Our target is a Pseudoalteromonas protein containing a lysozyme inhibitor LprI N-terminal domain. The site is a mostly helical surface, where exposed hydrophobic side chains lie among charged ones, and our binder is a nanobody.

Here is the target sequence, which may be one domain of the protein: MTKFFRLLFCAGLPLITLSTHAYELRECKPIQSNSPAEARQFIKCLDSNIETLDRERTIWIKKLVMDMEELEQDTGNTQLLPIIRRSLKHQDNYIEDSCRWRYLHKMPNSTKAAVAYKECKIRLYTRHIEDLKLSY

And here is the starting nanobody: EVQLAESGGGLVEPGGSLRLSCAASGRTISDYVMGWGRQAPGKQRELVATIFSDGSTYYVDSVKGRFTISRDNAKNTVYLQMNSLKPEDTAVYYCNAVSLQSGSDDDESWGQGTQVTVSS

The two are predicted to dock like this:
């Protein structure tokens, strides 16, 4: 009398908890000399951070839009997405104008102008990501 | 590296007009912030007009309503239309280009300059 126990291994795929946050910004070495190469390296580091923040910001915007599309489908609230999209557009305009005046303030020093603009973008993108991460 | 060549300067009477051109090469300038600076004898260079990649324009107060910056991305060229010229507009005018786009090579340039003289 051999009882064949069929062990149904439901191989539960390990719950890979997607880390939904971790973006890391580089520590950018400040310009210490009048070297054009040092200035280029610093600006490239700022650009790398802006690219990281832009990707992260885009992820959180897509999440917001997708969550509100689902809510619209479930509830019929069609007023919500248009105002969210308008709010996102106004946020883009605010960030851009806020960083453009910092650029203009540093001209005619083109290197300092570019740095001021990019540091502003890093600061304001970081703040917008923090706001987007808040539960609703 | 973007290279800039200004043209269109010259001698003009007060109240006259000039149009400066800045031909860019080595890079496509469509994503660049373009500008015109000027330097009068014994003075520091000042930025007088700026045009961003979206077409937004900014001017110093001393030229507002008289100067117009524009770009033609198809020709890789920037212009400065200068109307109602005054003796205080006498300077060497320089074209400027700055890349602000993420992921592009850091690139900024000033042209060689073109002389504008407004003679009373």
């Amino acid at each position: 009398m051999t009882k064949f126990f069929r062990l149904l291994f439901c191989a539960g795929l390990p719950l890979i908890t997607l880390s939904t946050h971790a973006y890391e910004l580089r520590e950018c070495k400040p310009i210490q000399s009048n070297s054009p190469a040092e200035a280029r390296q610093f600006i490239k580091c700022l650009d790398s951070n802006i690219e990281t923040l832009d990707r992260e910001r885009t992820i959180w915007i897509k999440k917001l839009v997708m969550d509100m599309e689902e809510l619209e489908q479930d509830t019929g609230n069609t007023q919500l997405l248009p105002i969210i999209r308008r709010s996102l557009k106004h946020q883009d305009n605010y960030i851009e104008d806020s960083c453009r005046w910092r650029y203009l303030h540093k001209m005619p020093n083109s290197t300092k102008a570019a740095v001021a603009y990019k540091e502003c973008k890093i600061r304001l993108y970081t703040r917008h990501i923090e706001d987007l991460k808040l539960s609703y | 590296e973007v290279q800039l060549a200004e043209s269109g300067g010259g001698l003009v009477e007060p109240g006259g007009s000039l149009r400066l051109s800045c031909a860019a090469s080595g890079r496509t300038i469509s994503d660049y912030v373009m500008g015109w600076g000027r330097q009068a004898p014994g003075k520091q260079r000042e930025l007088v007009a700026t045009i961003f990649s979206d077409g937004s324009t900014y001017y110093v107060d001393s030229v507002k309503g008289r100067f117009t910056i524009s770009r033609d991305n198809a020709k890789n060229t920037v212009y400065l239309q200068m109307n109602s010229l005054k003796p205080e507009d006498t300077a060497v005018y320089y074209c400027n280009a700055v890349s602000l786009q993420s992921g592009s090579d850091d690139d900024e340039s000033w042209g060689q300059g073109t002389q504008v003289t407004v003679s009373s």

Numbering runs sequentially along each chain, with no antibody scheme. Every structure and outcome we discuss is computed rather than measured.

At the start, the binder's CDR2 covers target R100 and L104, its framework meets the target loop at M107 and P108, and CDR1 and CDR3 converge on target Y103. Each round swaps binder residues in the running best and is compared with that design.

Round one is S102P, in CDR3, where the serine rests against target E51. The swap is predicted to be beneficial, and we carry it forward. Proline keeps that contact and adds target D47 and I50. Its ring probably offers more packing surface, and may also steady the loop.

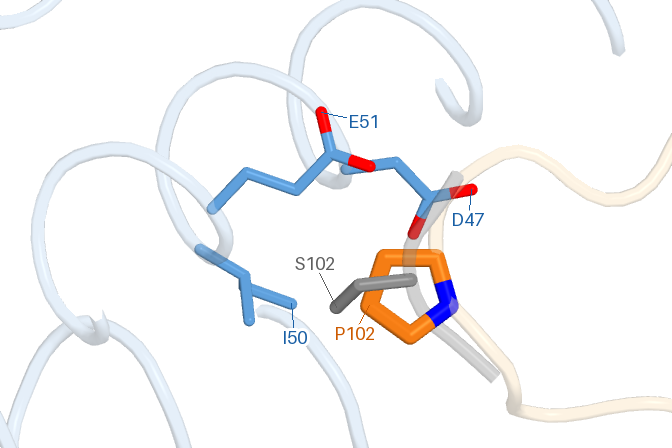
S102P beside target D47, I50 and E51, with the old side chain gray, the new one orange and target residues blue. These views use one predicted model apiece and draw its polar contacts as dashes; the discussion ignores those that don't recur across predictions.

Round two pairs F52P in CDR2 with S99T in CDR3. The phenylalanine lies across target R100, Y103 and L104, while the serine just grazes target K118. The variant ranks far lower and cannot be placed reliably on the target. Losing the aromatic ring is a plausible cause, though we cannot separate the swaps.

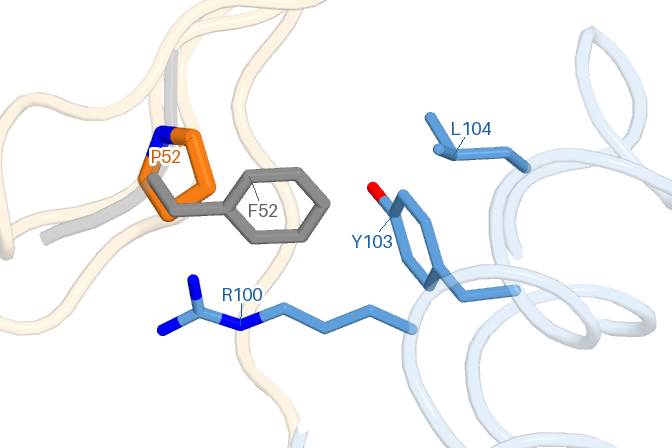
F52P with target R100, Y103 and L104.

In round three we have Q101L, at a CDR3 glutamine that only brushes target D47 and K118. It is predicted to be neutral, so glutamine stays. Leucine is just as peripheral, and a new backbone hydrogen bond from binder G103 to target D47 brings no evident advantage.

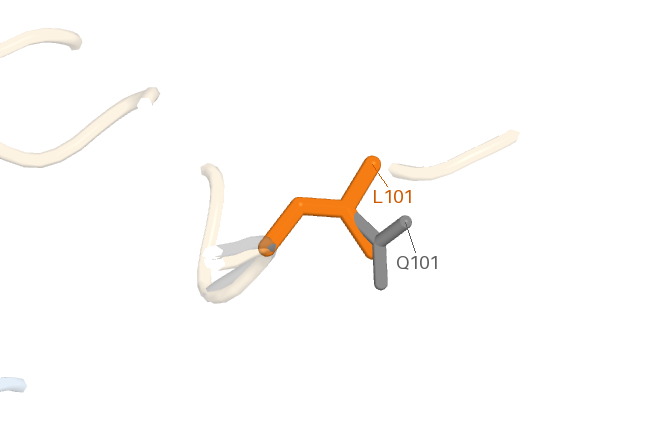
Q101L, with no target residue near enough to be drawn.

Round four combines F52R and P102S, changing the ring over target R100, Y103 and L104 and the proline against target D47, I50 and E51. The predicted loss is large, with no dependable pose. Arginine would bring positive charge toward target R100, and serine presumably gives up the proline's packing.

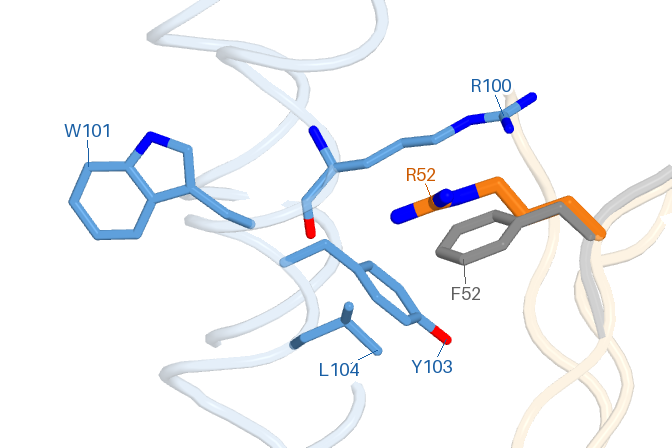
F52R among target R100, W101, Y103 and L104.

Round five is L100A. This CDR3 leucine nestles against target Y103, A114 and Y117, and its backbone hydrogen-bonds to target K118. The swap is predicted to diminish binding sharply, and no convincing complex emerges. Alanine has the same backbone groups, so the likely problem is the hydrophobic space it leaves empty.

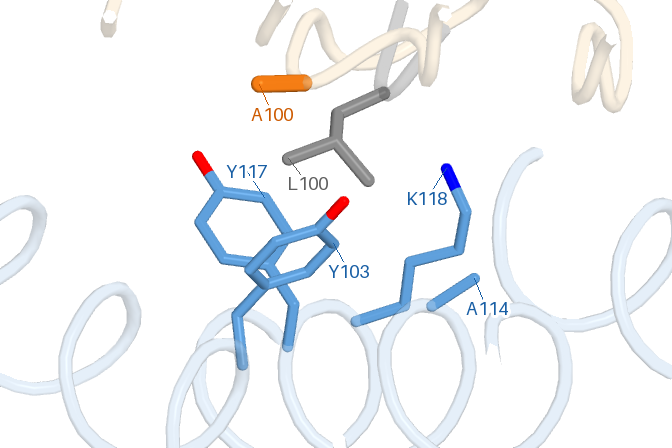
L100A facing target Y103, A114, Y117 and K118.

For round six, take D54Y, at the CDR2 aspartate that forms a salt bridge with target R100. It is predicted to be strongly deleterious, leaving the binder's placement uncertain. Tyrosine is uncharged and much larger, so lost charge pairing, added bulk or both could be responsible.

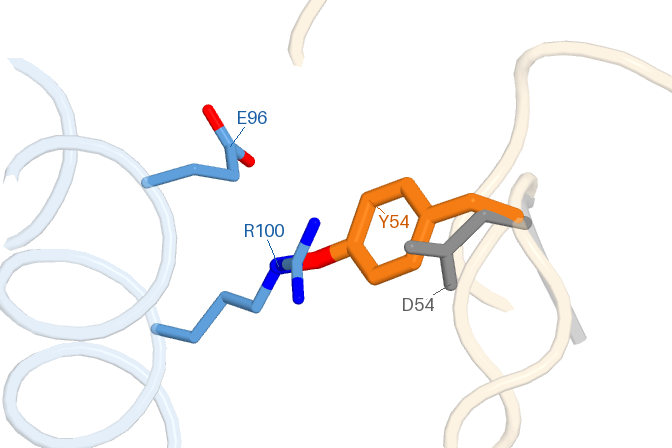
D54Y near target E96 and R100.

Round seven, V98L, adds one carbon to a CDR3 side chain that touches target Y103. The design ranks far lower. Leucine still meets Y103 and also reaches target A114, so the contacts alone don't explain this. Perhaps the space suits only the more compact shape of valine.

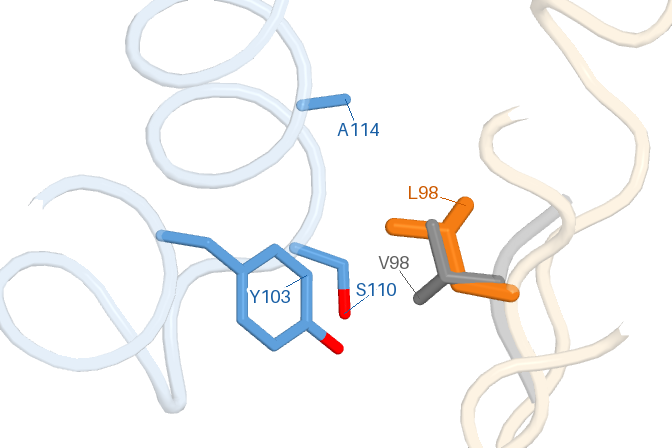
V98L alongside target Y103, S110 and A114.

Round eight brings T50I and Y58M, at two CDR2 positions that both lean on target L104. We get a large predicted loss and no trustworthy pose. Both replacements are hydrophobic, which suggests that a greasy side chain is not enough here without a matching shape. Either swap could be at fault.

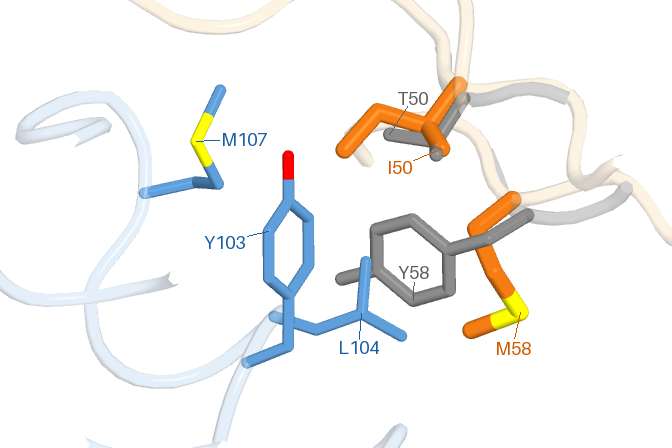
T50I and Y58M around target Y103, L104 and M107.

In round nine, T50I comes with N96L. The threonine contacts target L104, and the CDR3 asparagine hydrogen-bonds to target S110. This pair is predicted to be highly deleterious, and the docking is unresolved. Leucine's side chain cannot make that bond, but T50I is shared with the previous round and remains a suspect too.

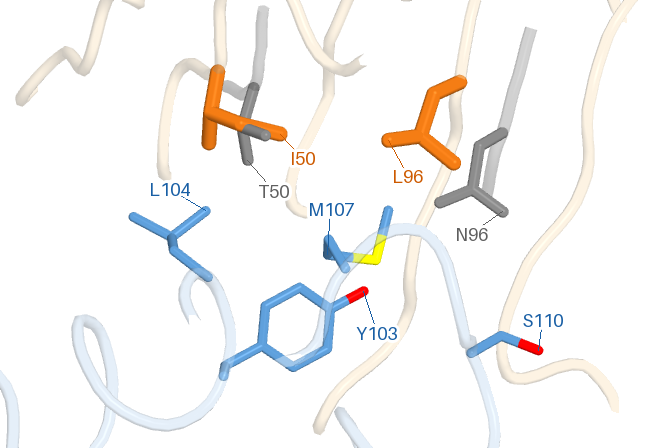
N96L and T50I with target Y103, L104, M107 and S110.

Round ten introduces two tyrosines, V33Y and D54Y. The CDR1 valine sits against target Y103, and the aspartate pairs with target R100. The result ranks far lower, without a reliable complex. D54Y produces a large predicted loss by itself, so we learn little about tyrosine at binder position 33.

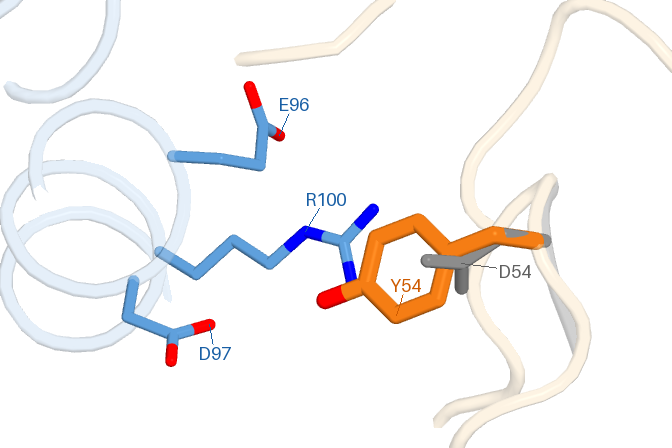
D54Y beside target E96, D97 and R100.

Round eleven joins S56R to L100P. In the running best, this CDR2 serine only skims target R100, while the leucine contacts target Y103, A114, Y117 and K118. The predicted loss is large. The new arginine sits close to the like charge of R100, and proline keeps only the Y117 packing, with a backbone hydrogen bond to target K121. The pose shifts: binder E46 and L47 replace R45 against target P108, and binder T50 and N96 lose their contacts. Repulsion and poorer packing may both contribute.

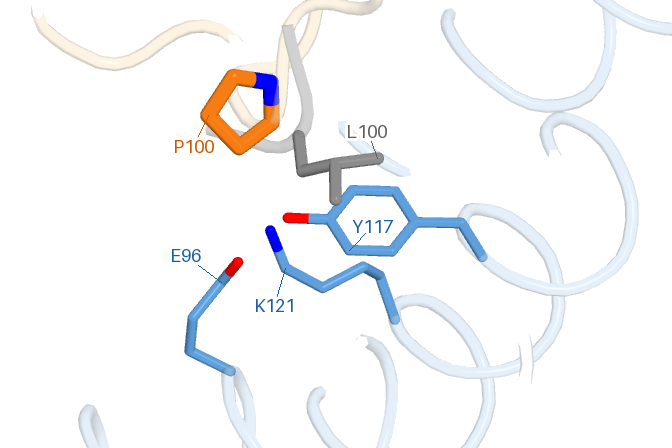
L100P with target E96, Y117 and K121.

Round twelve joins V33T to S99L. The valine touches target Y103, and the serine has only glancing contact with target K118. Together they are predicted to boost binding, and both join P102 in the running best. Their own contacts hardly change, while elsewhere binder D107 picks up target I43 and binder N96 loses its hydrogen bond to target S110. A subtle adjustment of CDR3 might explain the gain, but neither swap can claim it alone.

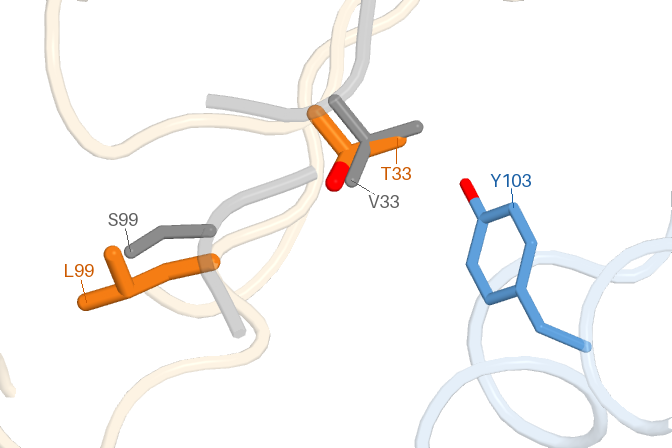
V33T and S99L with target Y103.

Round thirteen is D107M, at the CDR3 aspartate now resting on target I43. The predicted effect is neutral, and we keep the aspartate. Methionine meets the same isoleucine, so this contact seems fairly indifferent to charge.

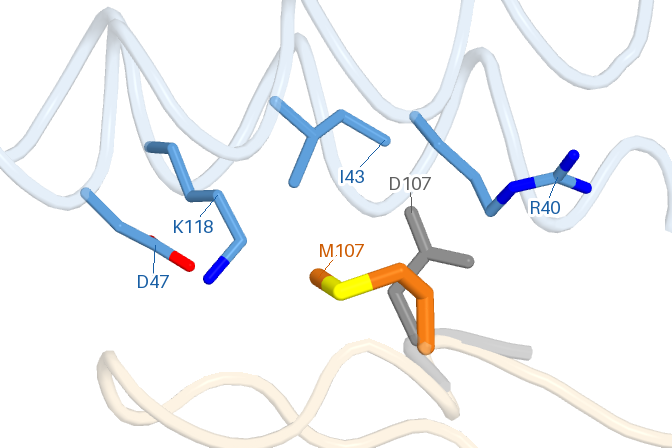
D107M near target R40, I43, D47 and K118.

In round fourteen we have N96S and L100V. The asparagine now lightly brushes target Y103, M107 and S110, while the leucine still sits against target Y103, A114 and Y117. The variant ranks far lower, with no well-defined pose. Valine may be too short to fill the leucine's place, though the serine could matter as well.

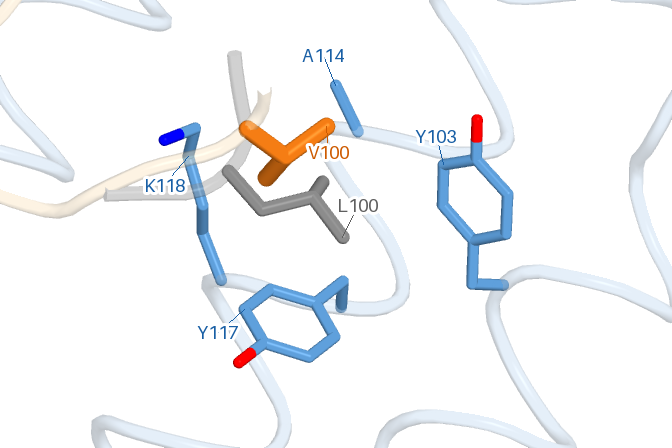
L100V facing target Y103, A114, Y117 and K118.

Round fifteen is L100F alone, at that same patch of target Y103, A114 and Y117. It is predicted to diminish binding greatly. The ring touches all three and target K118, but the backbone hydrogen bond is gone. Binder T33 and F52 lose target Y103, and binder S56 loses a hydrogen bond to target R100. Binder D106 gains a salt bridge to K118 but also nears the negative target D47. The bulkier ring seems to fit at its neighbours' expense.

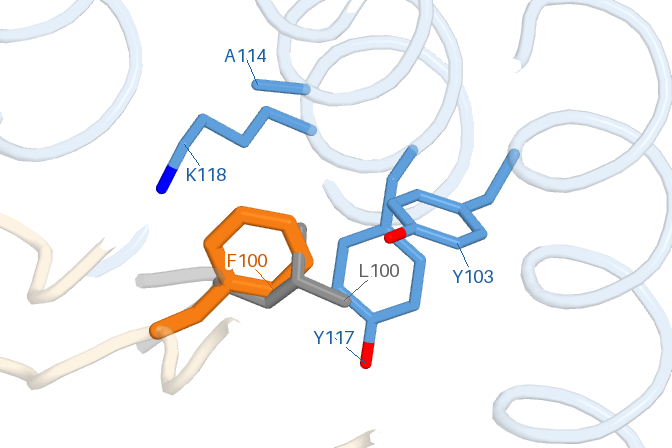
L100F with target Y103, A114, Y117 and K118.

Round sixteen, P102S, puts serine back where proline meets target D47, I50 and E51. The design ranks lower, so proline stays. Serine makes only faint contact with D47 and I50, supporting our packing explanation from round one. The drop is smaller than in round four, which hints that F52R adds a cost there.

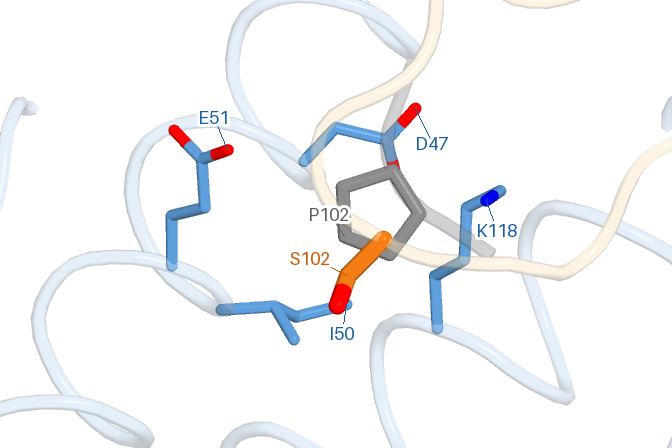
P102S beside target D47, I50, E51 and K118.

Round eighteen's and round seventeen's swaps each pair a CDR2 position with CDR3. Take round seventeen, F52H and L100I, where the phenylalanine spans target R100, Y103 and L104, and the leucine spans target Y103, A114 and Y117. We see a large predicted loss and no credible docking. Histidine is smaller and more polar, and isoleucine branches nearer the backbone, so either could disturb the fit around Y103.

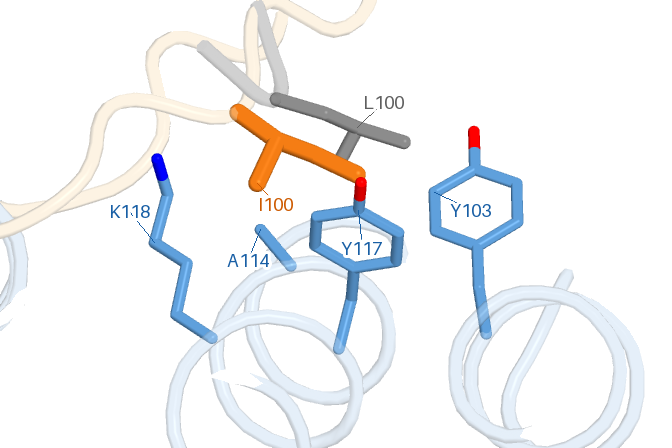
L100I among target Y103, A114, Y117 and K118.

Round eighteen uses Y58F and L100Y, removing a hydroxyl from the ring on target L104 and enlarging the side chain on target Y103, A114 and Y117. The pair is predicted to be strongly deleterious, and its placement is uncertain. Crowding by the new tyrosine would agree with L100F, although Y58F is never tested alone.

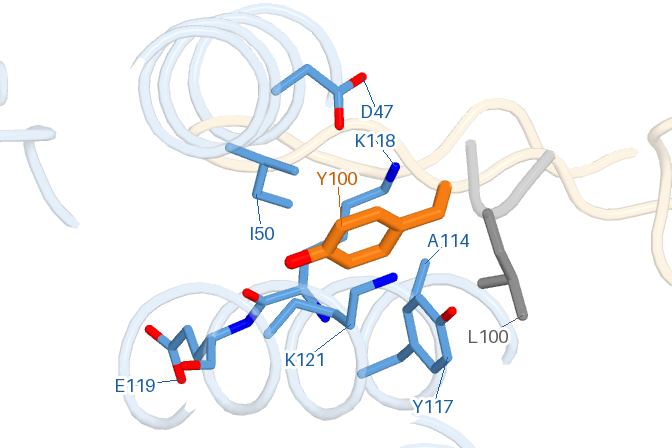
L100Y with nearby target residues including A114, Y117 and K118.

That leaves the design from round twelve as the best overall. It carries V33T, S99L and S102P, ranks far higher than the start, and has a confidently predicted interface.

Here is its sequence: EVQLAESGGGLVEPGGSLRLSCAASGRTISDYTMGWGRQAPGKQRELVATIFSDGSTYYVDSVKGRFTISRDNAKNTVYLQMNSLKPEDTAVYYCNAVLLQPGSDDDESWGQGTQVTVSS

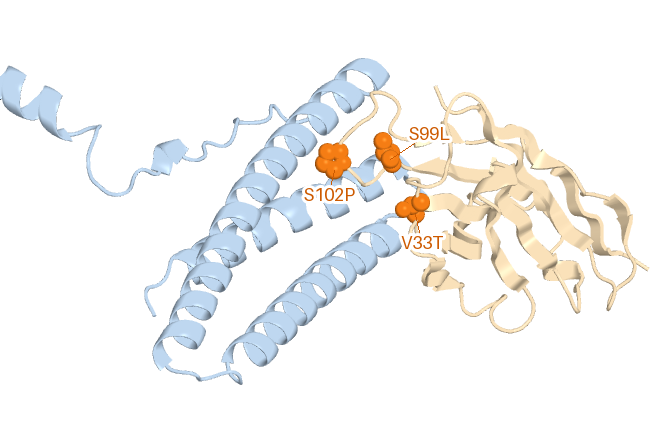
The whole final complex, with the target pale blue, the binder pale orange and side chains that differ from the start as orange spheres.

So what does this target want? The predictions favor closely fitted packing around its Y103 and L104. The clearest preference is for leucine at binder position 100, against target Y103, A114 and Y117, with a backbone hydrogen bond to K118. Both smaller alanine and larger phenylalanine bring large predicted losses. Binder position 98 likewise favors compact valine over leucine, and position 102 favors proline over serine against target D47, I50 and E51.

In CDR2, the predictions favor an acidic D54 paired with target R100, supported by the small, polar S56. They also favor keeping binder F52, T50 and Y58 around target L104, though that evidence comes from paired swaps, as does the case for binder T33 and L99. Around this core, binder R45, L47 and W110 cover the target's M107 and P108, binder D105 pairs with target K44, and binder E108 hydrogen-bonds to target S110 and T111, all untested by swaps.

The predictions argue against resizing the core side chains, giving up the salt bridge to target R100 and, more tentatively, placing positive charge beside it. On this surface, they appear to reward shape more than added hydrophobicity.